Scientist: The target is a GIY-YIG nuclease family protein from Spongiibacteraceae, possibly just one domain of it, and the binder is a nanobody.

Target: MTTDTRPWWVYVLLCRDGRTYTGMALNVEARYEAHLSGRGSLFTRINKPVCIVGARQFNTRTEAHREELALKKAGRYWVRRWCRTNPYTQLSSS

Starting design: QVQLQESGGGLVQPGGSLRLSCAASGSSISTLSMGWYRQAPGKQRELVAAIYTRGSTNYADSVKGRFTISRDNAKNTVYLQMNSLKPEDTAVYYCTAFSTKTNKRYWGQGTQVTVSS

A model of the two together, with the target as the first chain:
């Protein structure tokens, strides 16, 4: 019911083994720093991130969450295409 | 409050090099995500390079292999070494810092880089 209209982002990380990690955050840089320090997720603690390869801002948390789920279900070719169309060029204004 | 002061911009011929500097005050850069963004007239500000607190870096595809971000924590300064410059690199370059502690982003005033023959 309550709509969170803060500027949620969906982001994609390239990890050391070549796999990608998809997440969402209000600030991609802050979340990436957490991943780099081992505080982000079990996946990225084991499979360290190399760089941010895609990011896209959404008007609501619900929209971001739907996209995050879709990317997590998608095959790697769709995820890589998504990153090419949504490159990480963000300006963060917290 | 973090203050950022860029320097090193100017006019350079294609193929030339420049080194931008960003001196920070008010906080140690060792605890900040640091970066360079650029903005050409009529375009959105875009990421050029970032260096994170643990030393990981990100580069825009258009500058990979030509630009290098680095930092000197003792001088509290971040650098952007720009090699093999092209006319499309012409822009105002902004230093930026982000604190995960305060969740705030800081910007310098910008320095003009013009690549023209």
């Amino acid at each position: 019911m309550t709509t969170d209209t803060r500027p949620w982002w969906v982001y994609v990380l390239l990890c050391r083994d070549g796999r990608t990690y998809t997440g969402m955050a209000l600030n991609v840089e802050a979340r990436y720093e957490a991943h780099l320090s081992g505080r982000g997720s079990l996946f990225t603690r084991i499979n360290k991130p190399v760089c941010i390869v895609g990011a896209r801002q959404f008007n609501t948390r619900t929209e971001a969450h739907r996209e995050e789920l879709a990317l997590k279900k998608a095959g790697r070719y769709w995820v890589r295409r998504w990153c090419r169309t949504n490159p990480y060029t963000q300006l963060s204004s917290s | 409050q973090v203050q950022l002061q860029e320097s090193g911009g100017g006019l350079v011929q294609p193929g030339g090099s420049l080194r931008l500097s960003c001196a920070a005050s008010g906080s140690s850069i060792s605890t900040l995500s640091m970066g360079w963004y650029r903005q050409a007239p009529g375009k959105q500000r875009e990421l050029v390079a970032a260096i994170y607190t643990r030393g990981s870096t990100n580069y825009a595809d258009s500058v990979k292999g030509r630009f290098t971000i680095s930092r000197d924590n003792a001088k509290n300064t971040v650098y952007l070494q720009m090699n093999s410059l092209k006319p499309e690199d012409t822009a105002v370059y902004y230093c930026t810092a982000f604190s995960t502690k305060t969740n705030k982003r800081y910007w310098g005033q910008g320095t003009q880089v013009t690549v023209s023959s």

How does the nanobody sit?

Colleague: All structures and binding outcomes here are computed, not measured. Numbering runs sequentially along each chain, without an antibody scheme.

The binder's loops meet a target helix. In CDR2, Y52 lies against the target's E29, Y32, E33 and L36, while R54 touches L36 and S37. The binder's T53 and, in CDR1, S33 hydrogen-bond to E33. S56 bonds to the target's Y32, and N58 to the backbone of its strand residue I52. In CDR3, F98 covers the target's E29 and A30, T100 touches A30 and E33, and R105 forms a salt bridge with E29. The binder's framework residues Y37, L47 and W107 meet a target loop at Y88, T89 and L91.

Scientist: What does T53K/N58I/F98K do to the binder in the first round?

Colleague: Predicted binding is far weaker, and the nanobody cannot be placed reliably. Lysine lacks the T53 hydroxyl, isoleucine lacks the N58 amide, and the F98 ring is gone. Any of these could matter.

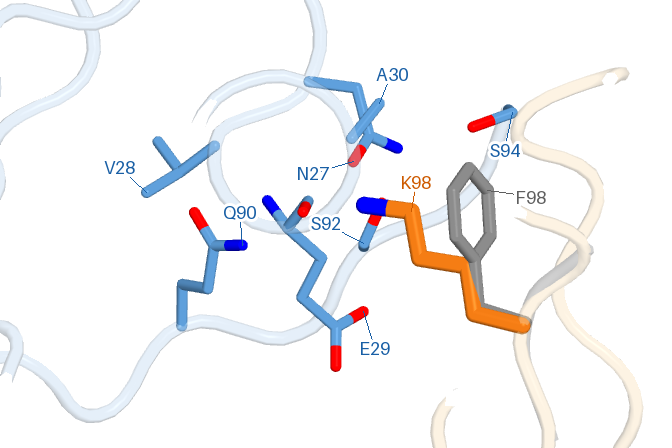
F98K overlaid on the earlier pose near the target's N27, E29 and A30, with the old side chain gray, the new one orange and target residues blue. Only one of the repeated predictions is pictured each time, with dashes for its possible hydrogen bonds; a bond that most other predictions lack is treated as absent in the text.

Scientist: And N58T/F98I/K104R?

Colleague: Computed binding goes down steeply, leaving the pose uncertain. K104 has no steady partner, so I suspect the shortened reach toward the target's I52 or the lost ring over A30.

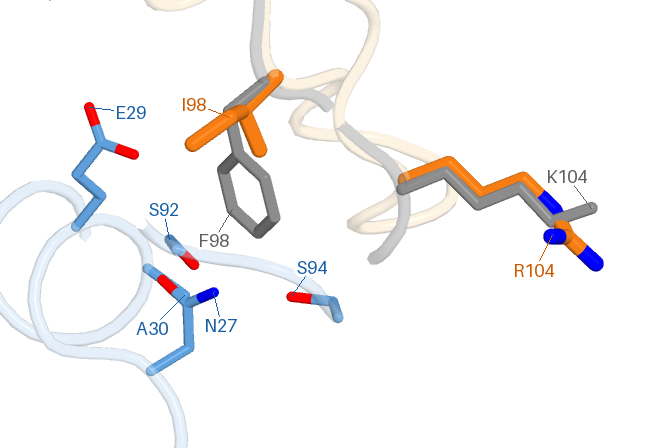
F98I/K104R overlaid on the earlier pose near the target's N27, E29 and A30.

Scientist: What about T53R/S56M/R105K?

Colleague: The modelled interface deteriorates badly, with no dependable placement. All three original residues make polar contacts, to the target's E33, Y32 and E29 respectively. Arginine and lysine could pair with glutamates, but charge alone seems insufficient here.

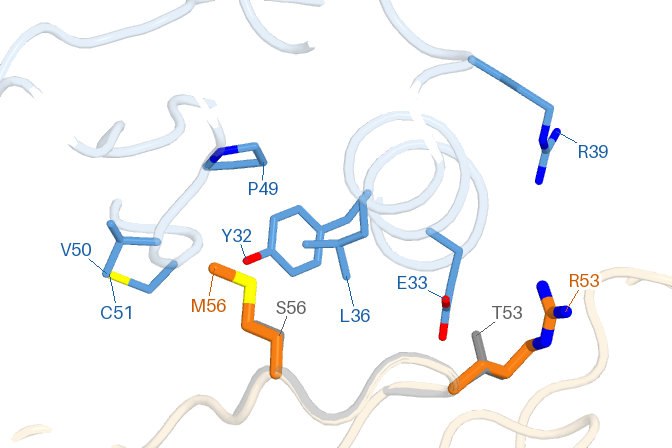
T53R/S56M overlaid on the earlier pose near the target's Y32, E33 and L36.

Scientist: Next is R54M/N58Q, both in CDR2.

Colleague: Predicted binding is stronger, and this becomes the incumbent. M54 keeps the contact with the target's S37 but loses L36. Q58 retains the bond to the I52 backbone and trades C51 for Y88, plausibly through its longer reach. The binder's S56 loses its bond to Y32. Neither substitution can take the credit alone.

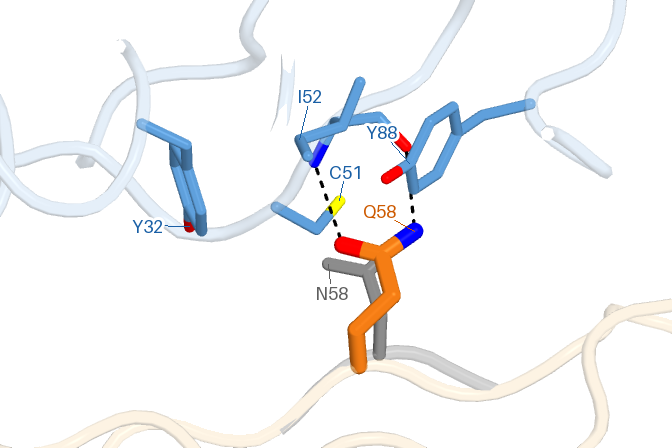
N58Q beside the target's C51, I52 and Y88.

Scientist: How does F98S fare on that background?

Colleague: It is predicted to be very harmful. In the incumbent, F98 spans the target's N27, E29 and A30. Serine is probably too small to cover that patch, and no convincing pose emerges.

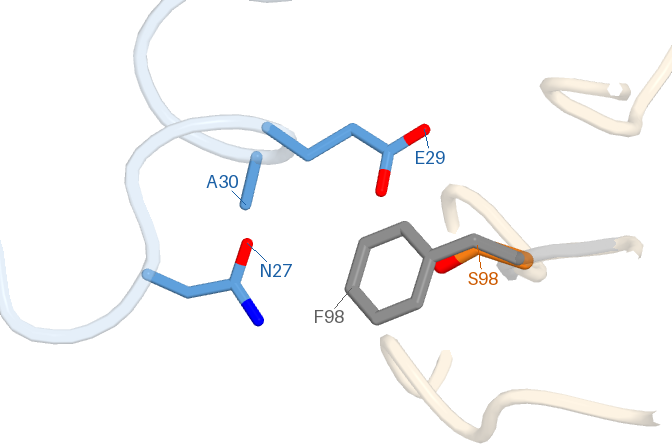
F98S overlaid on the earlier pose near the target's N27, E29 and A30.

Scientist: And Y52G, in CDR2?

Colleague: The predicted effect is strongly negative, and the binder's placement becomes unclear. Glycine removes the whole side chain lying along the target helix from E29 to L36, presumably leaving a gap.

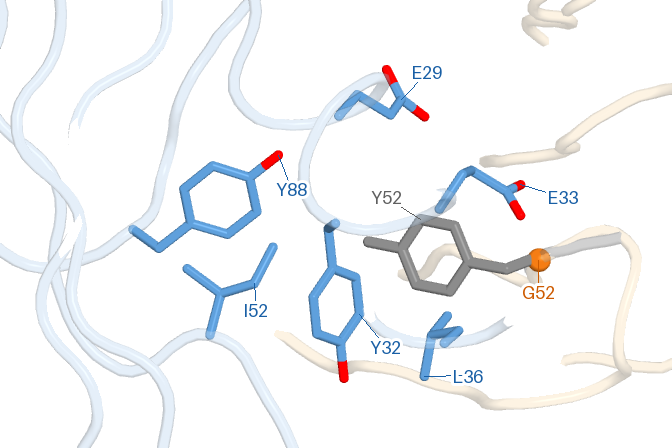
Y52G overlaid on the earlier pose near the target's E29, Y32, E33 and L36.

Scientist: Suppose we take Y52K/S56I.

Colleague: Computed binding drops sharply, without a trustworthy pose. Lysine could complement the target's glutamates, but offers no flat face for Y32 and L36. Isoleucine adds branching beside L36, which may also cost something.

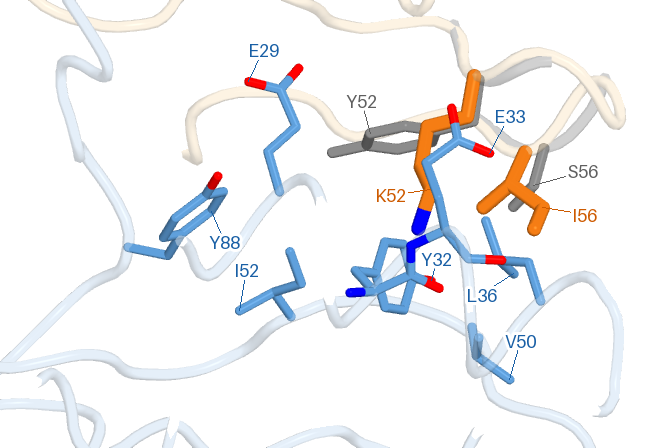
Y52K/S56I overlaid on the earlier pose near the target's Y32, E33 and L36.

Scientist: What happens with S33G/M54V/R105E?

Colleague: Predicted binding is much weaker, and the docking is unresolved. The incumbent's S33 now hydrogen-bonds to the target's E29, and R105 pairs with it too. Glycine removes one partner, while glutamate probably turns attraction into repulsion. Valine also shortens the reach toward the target's S37.

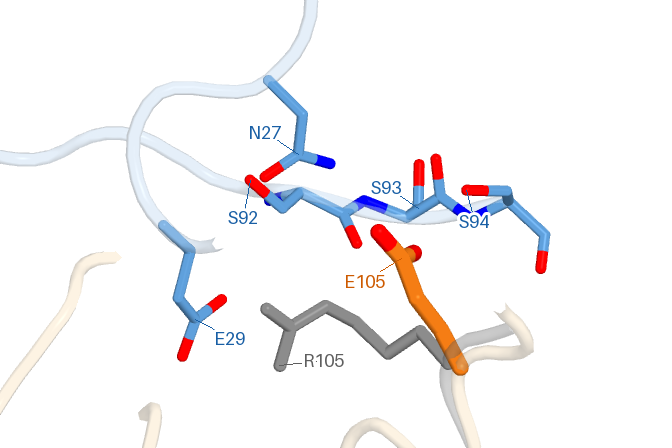
R105E overlaid on the earlier pose near the target's N27 and E29.

Scientist: And S56N alone?

Colleague: The modelled interface improves, so N56 joins Q58 and M54 in the incumbent. Both serine and asparagine rest against the target's L36. The larger amide may fit more snugly, but the contacts don't explain the gain.

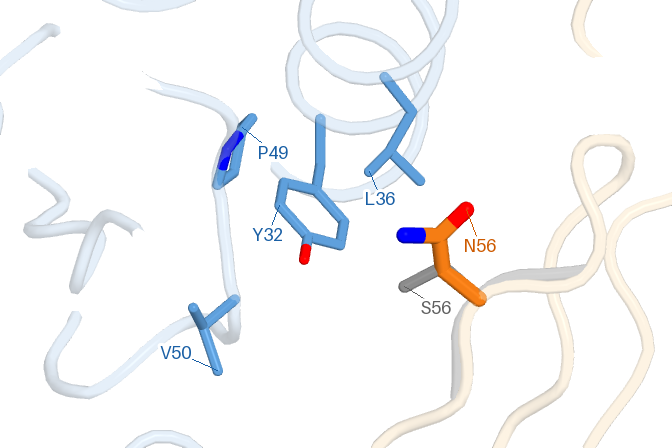
S56N beside the target's Y32 and L36.

Scientist: What does F98I do by itself?

Colleague: Computed binding goes down a long way, and the pose is in doubt. Isoleucine is still hydrophobic, so the target's N27, E29 and A30 seem to need something more, perhaps phenylalanine's broad, flat shape.

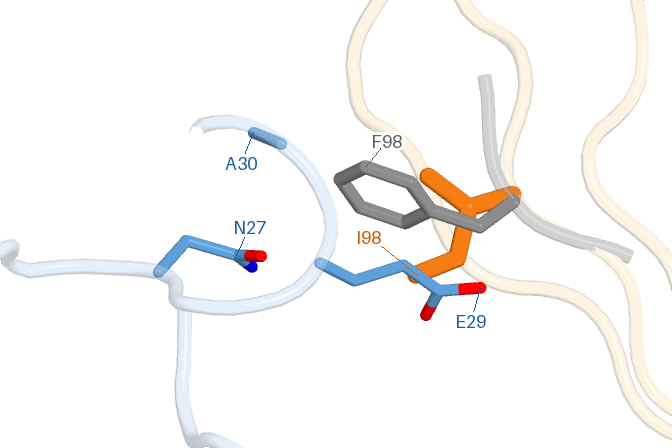
F98I overlaid on the earlier pose near the target's N27, E29 and A30.

Scientist: And combined, as L32Y/S33P/F98I?

Colleague: The predicted effect is heavily negative, though this variant does settle into a pose. I98 touches only the target's E29, losing N27 and A30. P33 rests on E33 and gives up serine's bond to E29. The binder's Y32 finds no steady partner, and Q58 gains the target's C51, evidently too little to compensate.

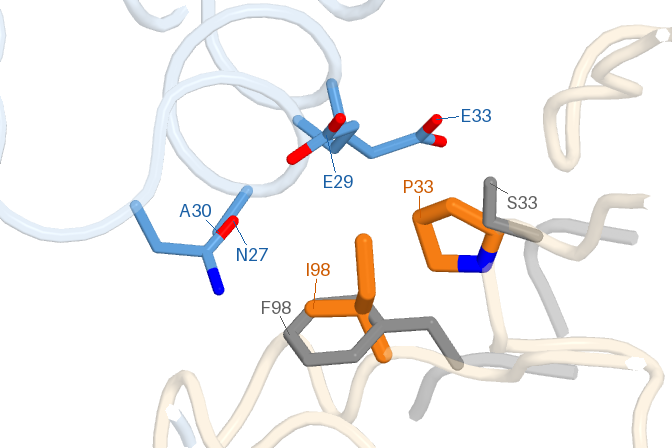
F98I/S33P beside the target's N27, E29, A30 and E33.

Scientist: What about only L32Y, in CDR1?

Colleague: It is predicted to be harmless, with no real gain, so the incumbent stays. Neither leucine nor tyrosine holds a contact with the target, which suggests the previous round's loss comes from the other substitutions.

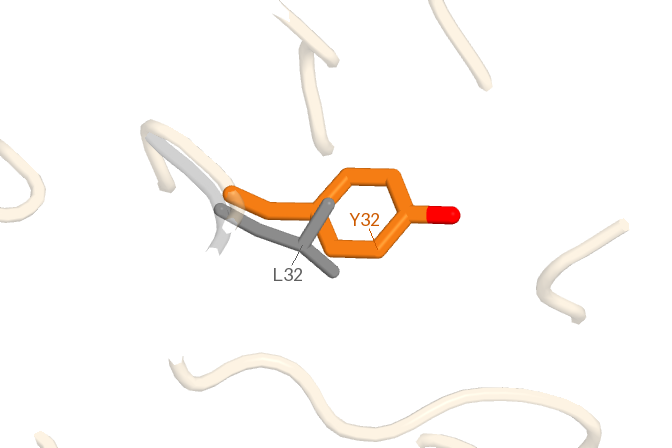
L32Y, with no target residue close enough to be drawn.

Scientist: This round has N56Y/Q58Y/F98H.

Colleague: The modelled interface deteriorates severely, and no reliable arrangement appears. Tyrosines may crowd the target's L36 and I52, and the Q58 amide is lost. Histidine offers a smaller, more polar ring over A30. Their shares can't be separated.

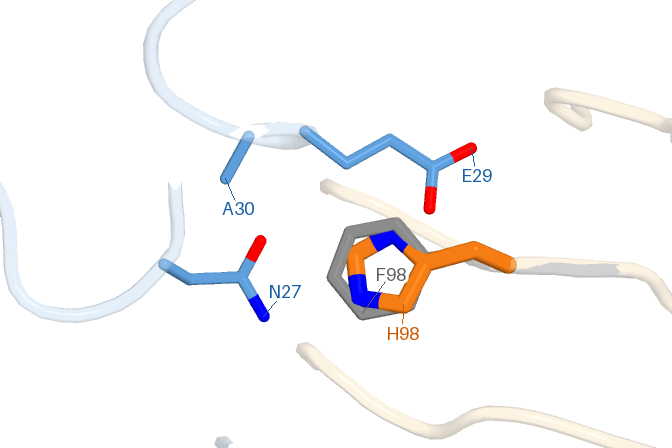
F98H overlaid on the earlier pose near the target's N27, E29 and A30.

Scientist: And S33P/F98I, keeping L32?

Colleague: Predicted binding is far weaker, with the placement unsettled. Proline cannot donate serine's hydrogen bond to the target's E29, but F98I is already costly alone, so proline's own effect stays unknown.

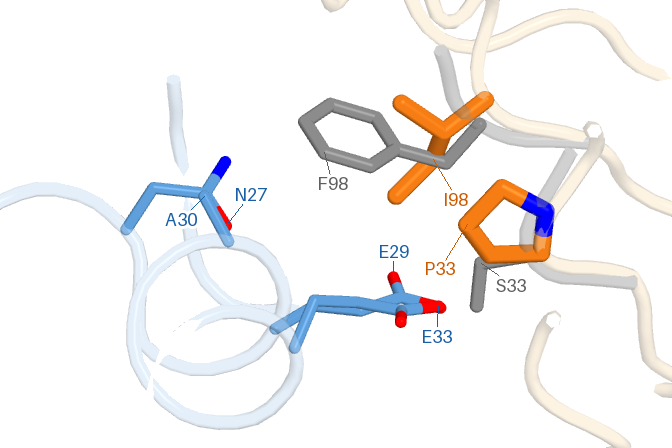
F98I/S33P overlaid on the earlier pose near the target's E29, A30 and E33.

Scientist: How about S33T/S99D/N103Y?

Colleague: Computed binding goes up, and all three enter the incumbent. T33 keeps a hydroxyl and bonds to the target's E33 instead of E29. N103 only grazes A30, whereas Y103 lies against both N27 and A30, the patch F98 also covers. Position 99 has no steady contact before or after. The added ring is a plausible contributor, but nothing isolates it.

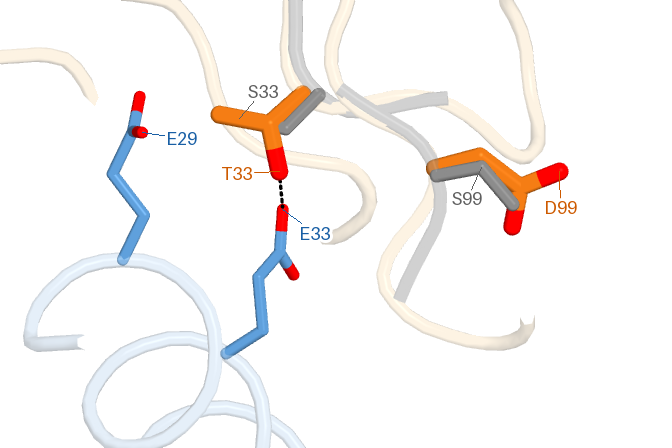
S33T/S99D with the target's E29 and E33.

Scientist: Then F98Q?

Colleague: It is predicted to be very harmful, leaving no credible pose. Glutamine could hydrogen-bond to the target's N27 or E29, but apparently cannot replace the ring's coverage, even with Y103 on the same patch.

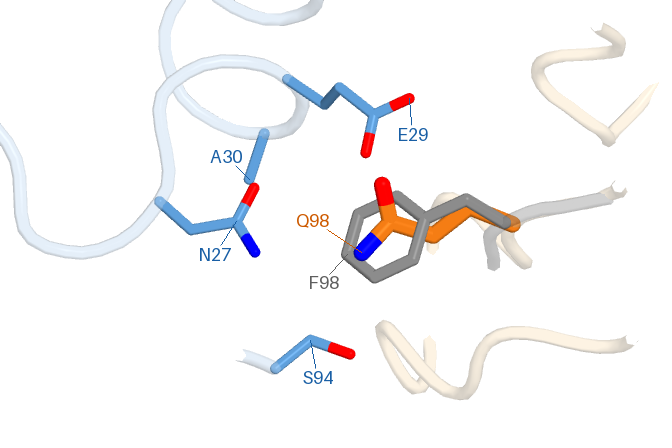
F98Q overlaid on the earlier pose near the target's N27, E29 and A30.

Scientist: And Y52H?

Colleague: The predicted effect is strongly negative, and the pose is uncertain. The incumbent's tyrosine lies across the target's Y32, E33 and L36. Histidine is aromatic too, but probably too short or polar to fill that space.

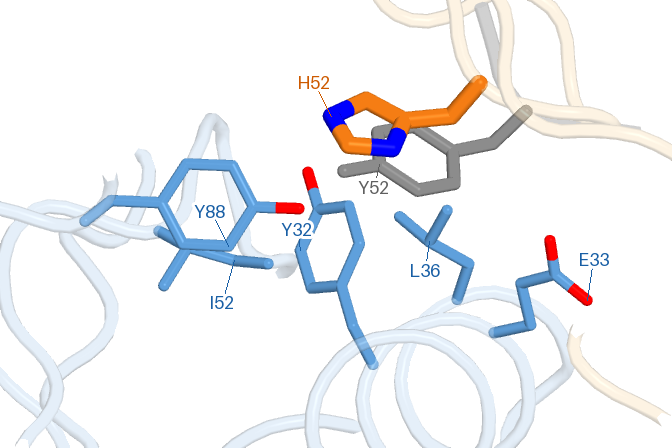
Y52H beside the target's Y32, E33 and L36.

Scientist: Which design comes out best overall?

Colleague: The one carrying S33T/R54M/S56N/N58Q/S99D/N103Y. Its predicted binding is far stronger than the starting design's, and its interface is modelled with confidence.

Final design: QVQLQESGGGLVQPGGSLRLSCAASGSSISTLTMGWYRQAPGKQRELVAAIYTMGNTQYADSVKGRFTISRDNAKNTVYLQMNSLKPEDTAVYYCTAFDTKTYKRYWGQGTQVTVSS

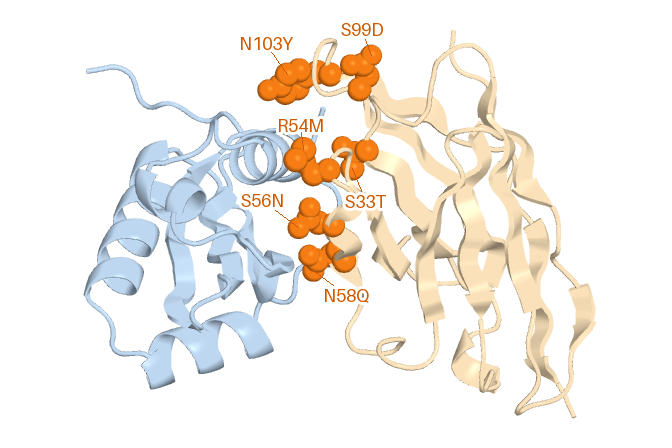
The final complex, with the target pale blue, the binder pale orange and side chains that differ from the start as orange spheres.

Scientist: So what does this target want from a binder?

Colleague: The predictions favor large aromatic side chains on its helix: the binder's Y52 over Y32, E33 and L36, and F98 over N27, E29 and A30, perhaps helped by Y103. Both Y52 and F98 fare badly in every replacement tried.

Around them, the best model has hydroxyls at binder positions 33 and 53 for the target's E33, arginine at 105 for E29, and glutamine at 58 for the I52 backbone. These preferences are less certain, since those positions change only in combinations. Asparagine is favored over serine at 56, beside the target's L36, and methionine is accommodated at 54. The framework's Y37, L47 and W107 supply hydrophobic contact with the loop from Y88 to L91, though their importance is untested.

The predictions argue against shrinking the rings at 52 and 98 or exchanging them for flexible polar side chains. More tentatively, they disfavor a negative charge facing the target's E29.